# Substitutions in a minibinder against a Bacillota Gcp-like domain-containing protein

Target sequence: MITVLLDSSNRDLAVGIGRDGKIIDSMSYEAWQRQSESMIPELDKILKKNQIKRTDISDIVVAIGPGSYTGVRIALTIAKVMALALNVPIYPVSSLRAMKIGSKPTIALINARSSRSYIGVFEKEKVILEDQIMTNEEVLKYIAKHSEYEISGDVQYLGLEGHKPNALKEMMNLKPIIKPCENSLGLKPIYLKD

Starting binder sequence: SEEEEKARQAAAVDRLQELADRAEARAKVTPFYKDKQLAIAVMAIIRFVLNGFQGNPFAEKLQMLVDHVEDFLDKVDKADEEANN

Here is the predicted structure of the unmutated complex.
């Protein structure tokens, strides 16, 4: 059972394949304006390297935001077309939830611009705080009240240091508890801005 | 019949190849970054599916893919025309 994992919801492009609940190969790097040019060629490289045929793919896990609107749409378009052509399910995952680090509570943060952040808080499989948008002021107050929580993300814009998540690994770990989307045509990005 | 199904499959494959070429052409001329990126993604995934796919998917599924890709590209073309006018 081969899983394709796709995340382009922030500045890094991440593509991988999984088997038996584990990532067996992946590629992650800062792609900027080249996510669309790179995602499929990188998947092809990974599949060829591991001698996996396109028809061996059994399912797809995709990060659906919040985050880069264009990046999420690129990954989601690829996932939808692949799922339809191969007749396989999509497992949609929150981009914030994929940022959980280890077993301690994690404050996951993505810069939403305009002095705001996308935030979610997760511990193991538990959702402590649902995906939402907060002002950076509110975020800093939340962090101060929960100084024991880990901070995940590129948080220099808040004057902080955070841990870099391994999004594909966490997406693979989350798959068993994610409801698959059987109607890929109706799958939409998470959009938190008004 | 099996021959009718094969004919519909072949037509859908030909149409998908045309749509991939259309997406590539749009990507080269569009001034809008996000439309360029989506057109490239569409081109890449269609060619990925067609180039490496050895199964014979039902023509109905291929036609659904044709319809969705075409609708997407029509929207991109309309947005470019409106922005350029």

The target is a Gcp-like domain-containing protein from Bacillota, possibly a single domain of it, and the binder has 85 residues. The site is mostly helical. Target Ile40, Ile74, Ile78, Val81, Met82, Leu84 and Ala85 form a hydrophobic surface, bordered by polar residues that include Ser36, Glu37, Arg54, Thr70, Arg73 and Asn87.

The binder's second helix lies along this surface, making contacts from Tyr33 to Val49. Phe53 in the following loop and Lys61, Met64, Leu65 and His68 in the third helix complete the starting interface. Every structure and binding outcome here comes from prediction, not measurement. Each trial makes one substitution in the working design, the best variant so far.

## 1. Tyr33→Ile

Versus the working design, Tyr33→Ile is predicted to bind about equally well. Binder Tyr33, in the second helix, rests against target Gln33. Isoleucine keeps no steady target contact, and binder Gln37 also loses its hydrogen bond to target Ser36. Neither interaction appears decisive here, but the substitution offers no advantage, so Tyr33 stays.

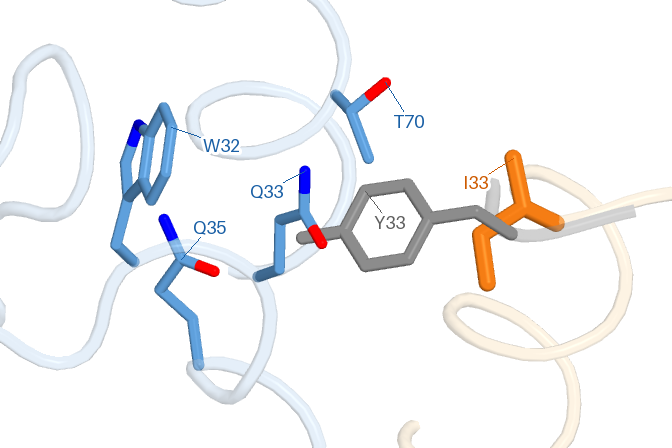
Binder Tyr33→Ile is shown with the old side chain in gray, the new one in orange, and target Trp32, Gln33, Gln35 and Thr70 in blue. The close-ups each come from a single predicted structure, whose polar contacts are dashed; some don't hold up in repeat predictions, and the text doesn't count them.

## 2. Ile40→Val

Predicted binding of the target deteriorates after Ile40→Val. Binder Ile40, in the second helix, lies against target Ser36 and Glu37. With valine, the binder has no reliably modelled position on the target, so new contacts cannot be assigned. Valine keeps the branched shape but is one carbon shorter, which may leave it unable to reach these residues. The substitution is dropped.

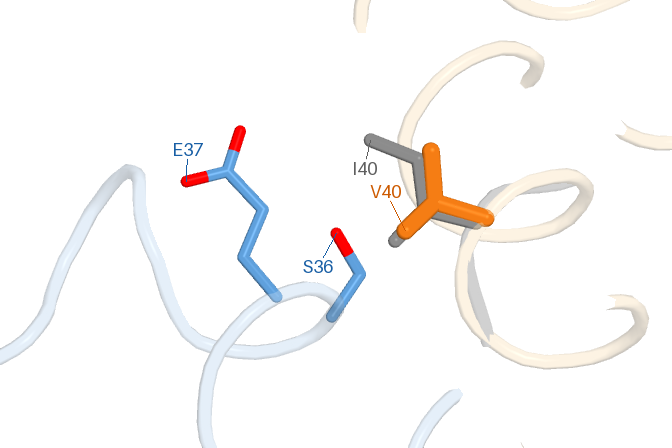
Binder Ile40→Val is shown beside target Ser36 and Glu37.

## 3. Ile40→Ser

The Ile40→Ser mutant is expected to bind less tightly than the working design. A hydroxyl could in principle hydrogen-bond to target Ser36 or Glu37, the residues that isoleucine touches, but no dependable complex emerges. Serine, like valine, is shorter than isoleucine, again suggesting that reach matters. The binder keeps Ile40.

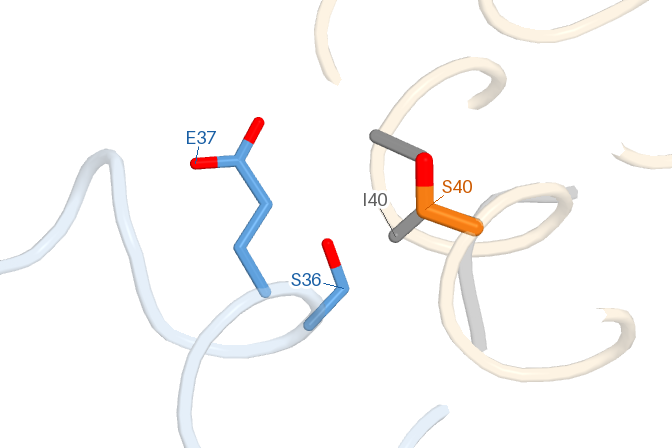
Target Ser36 and Glu37 are drawn around binder Ile40→Ser.

## 4. Phe48→Glu

The predicted interface for Phe48→Glu is worse than that of the working design. Binder Phe48, late in the second helix, sits against target Ile40, Asp44, Leu47 and Arg54, and its backbone hydrogen-bonds to that arginine. The glutamate variant cannot be placed with confidence. A likely reason is that it removes a broad nonpolar ring and brings a negative charge to a partly hydrophobic patch beside target Asp44. Phe48 is retained.

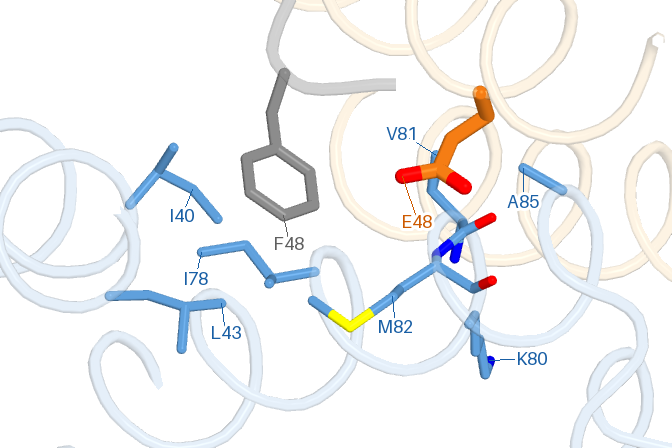
The Phe48→Glu variant is laid onto the earlier design's pose, with target Ile40, Leu43, Ile78, Lys80, Val81, Met82 and Ala85 drawn.

## 5. Phe48→Ile

Compared with the working design, Phe48→Ile is predicted to bind worse. Isoleucine is hydrophobic, yet this variant also lacks a well-defined bound arrangement. Nonpolar character alone therefore seems insufficient: spanning target Ile40, Leu47 and Arg54 may take the size and flat shape of the ring. Phe48 again stays.

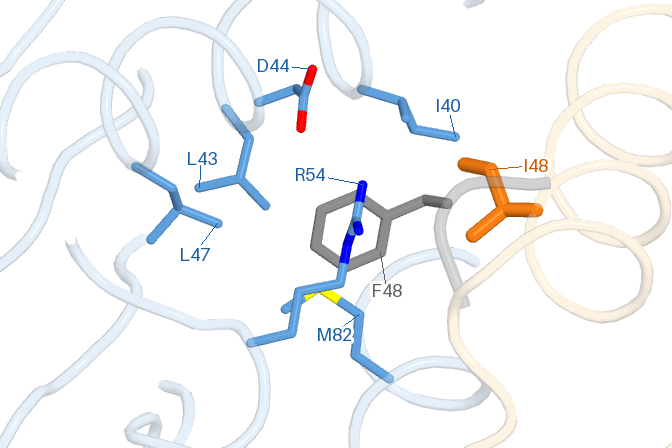
Binder Phe48→Ile is shown among target Ile40, Leu43, Asp44, Leu47, Arg54 and Met82.

## 6. Gln37→Glu

Modelled binding weakens after Gln37→Glu. Binder Gln37, in the second helix, hydrogen-bonds to target Ser36 and the backbone of target Gln33, while fitting against target Ser36, Thr70 and Ile74. The variant's placement is uncertain. Glutamate has nearly the same shape, but its side chain cannot donate a hydrogen bond, and its charge is probably costly to bury near target Glu37. The glutamine is kept.

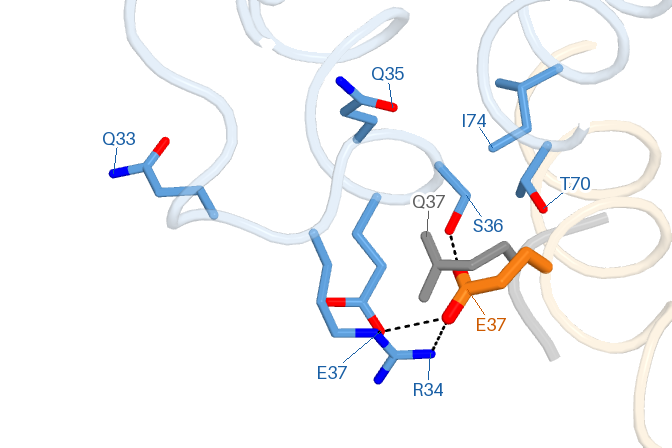
Binder Gln37→Glu is shown with target Gln33, Arg34, Gln35, Ser36, Glu37, Thr70 and Ile74.

## 7. Ile40→Gln

The Ile40→Gln mutant is expected to bind much as the working design does. Isoleucine's packing against target Ser36 and Glu37 gives way to a hydrogen bond with Ser36, apparently an even exchange. Taken with valine and serine, this suggests that the position accepts polar or nonpolar side chains if they are long enough. With no clear gain, binder Ile40 remains.

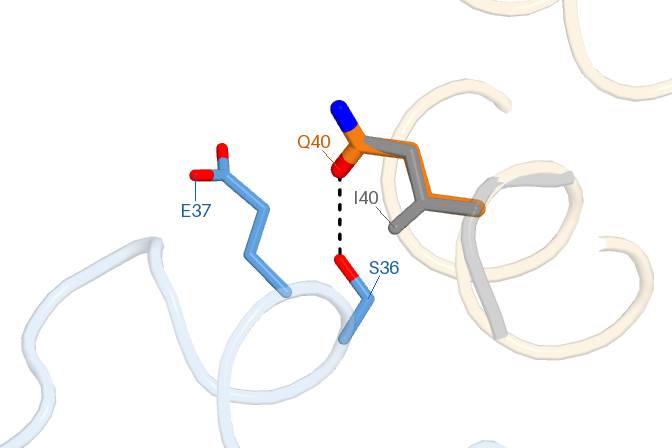
Binder Ile40→Gln appears next to target Ser36 and Glu37.

## 8. Leu38→Trp

For Leu38→Trp, the computed interface is poorer than that of the working design. Binder Leu38, in the second helix, nestles against target Arg73 and Ile74, whereas the tryptophan variant yields no trustworthy binding geometry. The much larger, rigid indole may not fit where the two helices meet. Leu38 is retained.

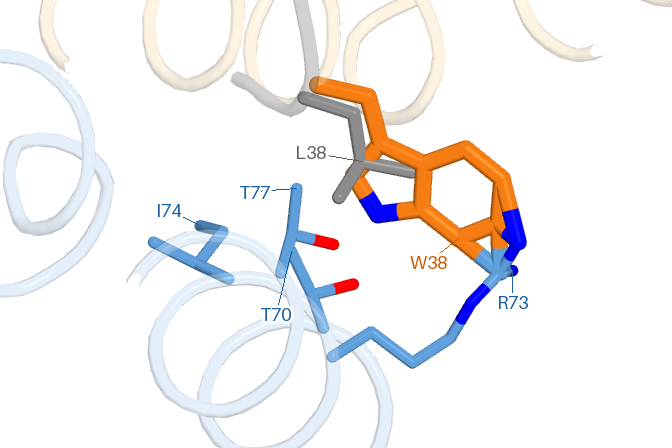
Binder Leu38→Trp is shown with target Thr70, Arg73, Ile74 and Thr77.

## 9. Ala41→Gly

Ala41→Gly moves predicted binding downward. Binder Ala41, midway along the second helix, touches target Ile78 with its methyl group. With glycine, the complex is no longer modelled reliably. Glycine both removes that nonpolar group and tends to destabilize helices, and either effect could account for the result. The alanine stays.

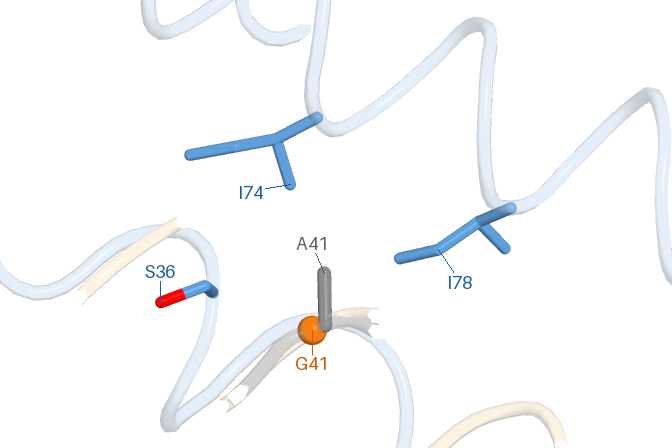
Target Ser36, Ile74 and Ile78 are drawn around binder Ala41→Gly.

## 10. Ala44→Trp

Versus the working design, Ala44→Trp is predicted to bind far better. Binder Ala44, in the second helix, contacts only target Ile40, while tryptophan covers both Ile40 and Pro41 of the target. The ring probably buries nonpolar surface that a methyl group leaves exposed.

Contacts from the third helix also shift: binder Lys61 now leans on target Leu84, and binder Met64 trades Leu84 for target Leu185. Trp44 enters the working design.

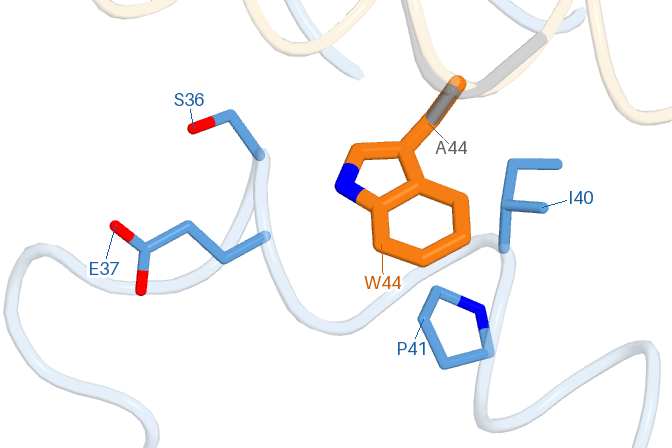
Binder Ala44→Trp is shown with target Ser36, Glu37, Ile40 and Pro41.

## 11. Met43→Glu

Predicted binding deteriorates sharply after Met43→Glu. Neither side chain at this second-helix position makes a steady target contact. Elsewhere, binder Ala41 gains contact with target Ser36 and binder Phe48 with target Asp44, while binder Gln37 loses target Thr70. These shifts do not explain so large a decline. Methionine may support the binder's own fold, or the added charge may be unfavorable near the target's acidic residues. Met43 is kept.

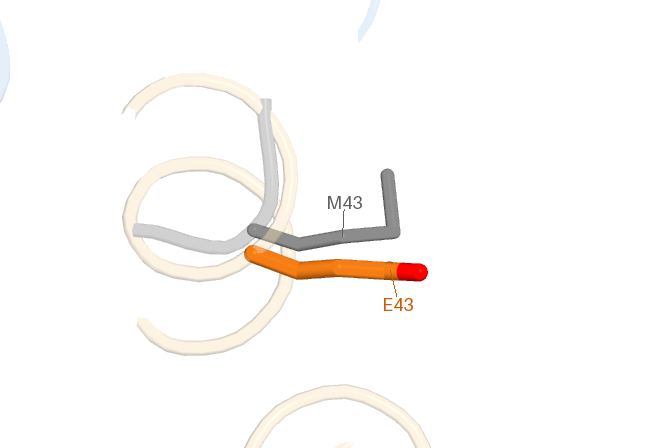
Binder Met43→Glu is shown with no target residue close enough to be drawn.

## 12. Pro57→Thr

The Pro57→Thr mutant is expected to bind more tightly than the working design. Binder Pro57, in the loop between the second and third helices, only grazes target Ala85. Threonine settles against that residue and hydrogen-bonds to its backbone. Proline has no hydrogen-bond donor, so supplying one plausibly explains the gain. Thr57 is carried forward with Trp44.

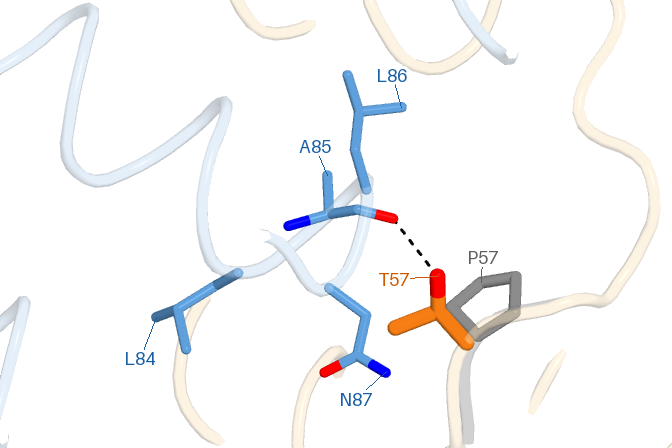
Binder Pro57→Thr is shown beside target Leu84, Ala85, Leu86 and Asn87.

## 13. Lys34→Glu

The predicted interface for Lys34→Glu is better than that of the working design. In that design, binder Lys34, early in the second helix, makes only marginal contact with target Thr70. Glutamate lies against target Tyr69 and forms a salt bridge with target Arg73, and binder Tyr33 gains contact with target Thr70. Reversing the charge probably turns repulsion from the arginine into attraction. Glu34 joins Trp44 and Thr57.

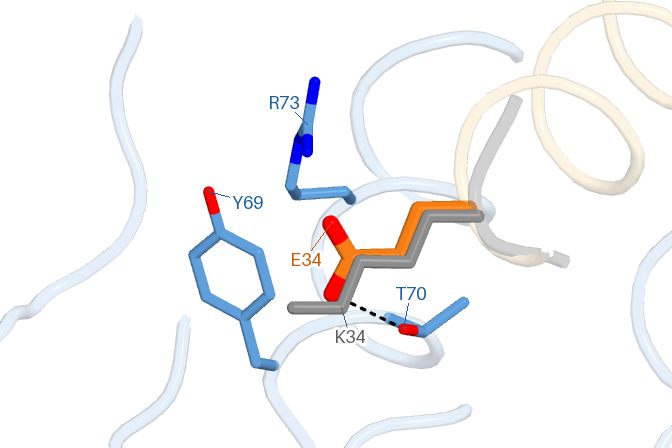
Binder Lys34→Glu is shown with target Tyr69, Thr70 and Arg73.

## 14. Trp44→His

Trp44→His leaves predicted binding about level. Histidine contacts the same target residues as tryptophan, Ile40 and Pro41. A smaller, more polar ring thus appears sufficient, suggesting that covering both residues matters more than the full bulk of the indole. The working design keeps Trp44.

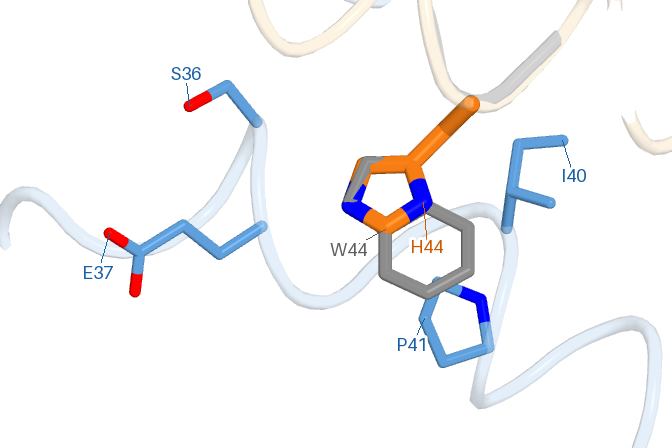
Target Ser36, Glu37, Ile40 and Pro41 are drawn around binder Trp44→His.

## 15. Val42→Tyr

Compared with the working design, Val42→Tyr is predicted to bind better. Binder Val42, in the second helix, scarcely reaches target Thr77. Tyrosine lies across both Thr77 and Val81, one turn apart on the target helix, so its longer aromatic side chain probably widens the buried surface. Tyr42 is adopted.

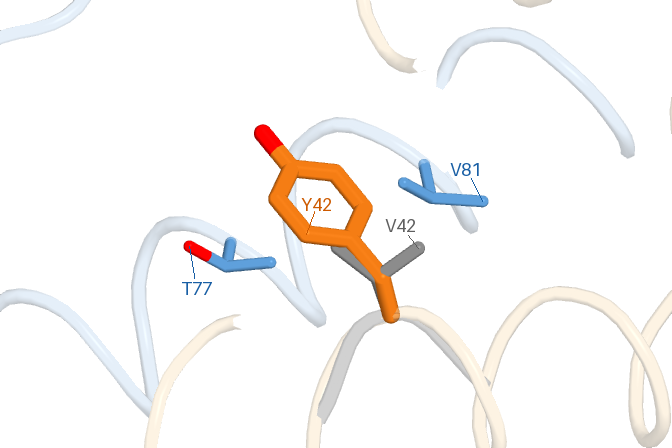
Binder Val42→Tyr is shown beside target Thr77 and Val81.

## The final design

The best design overall carries Lys34→Glu + Val42→Tyr + Ala44→Trp + Pro57→Thr. It is predicted to bind far better than the starting design, and its interface is modelled with confidence.

Final binder sequence: SEEEEKARQAAAVDRLQELADRAEARAKVTPFYEDKQLAIAYMWIIRFVLNGFQGNTFAEKLQMLVDHVEDFLDKVDKADEEANN

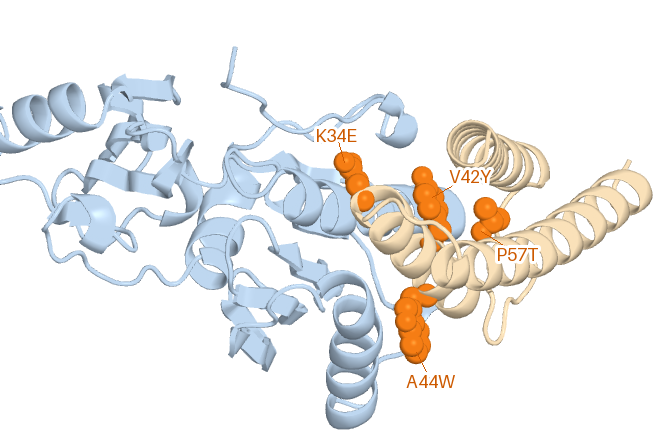
The whole final complex is shown with the target in pale blue, the binder in pale orange, and the side chains that differ from the start as orange spheres.

## What this target wants from a binder

The predictions favor a closely fitted, largely nonpolar helix face. On the binder, this means leucine at 38 against target Arg73 and Ile74, alanine at 41 against target Thr77 and Ile78, and phenylalanine at 48 against target Ile40, Leu47, Arg54 and Ile57. Binder Ile45, Val49 and the third helix add further contacts, though no trial tests them. Rings are favored where small side chains leave target surface uncovered: tryptophan or histidine at 44 over target Ile40 and Pro41, the site of the largest gain, and tyrosine at 42 over target Thr77 and Val81.

Around this core, the predictions favor polar groups with specific partners: glutamate at 34 for target Arg73, neutral glutamine at 37 for target Ser36, and threonine at 57 for the backbone of target Ala85. Binder position 40 accepts isoleucine or glutamine, and position 33 tyrosine or isoleucine.

They disfavor short side chains at binder position 40, glycine at 41, tryptophan at 38 and loss of the ring at 48. Glutamate helps at 34 but lowers predicted binding at 37, 43 and 48, and Met43 is best kept even though it makes no steady contact with the target.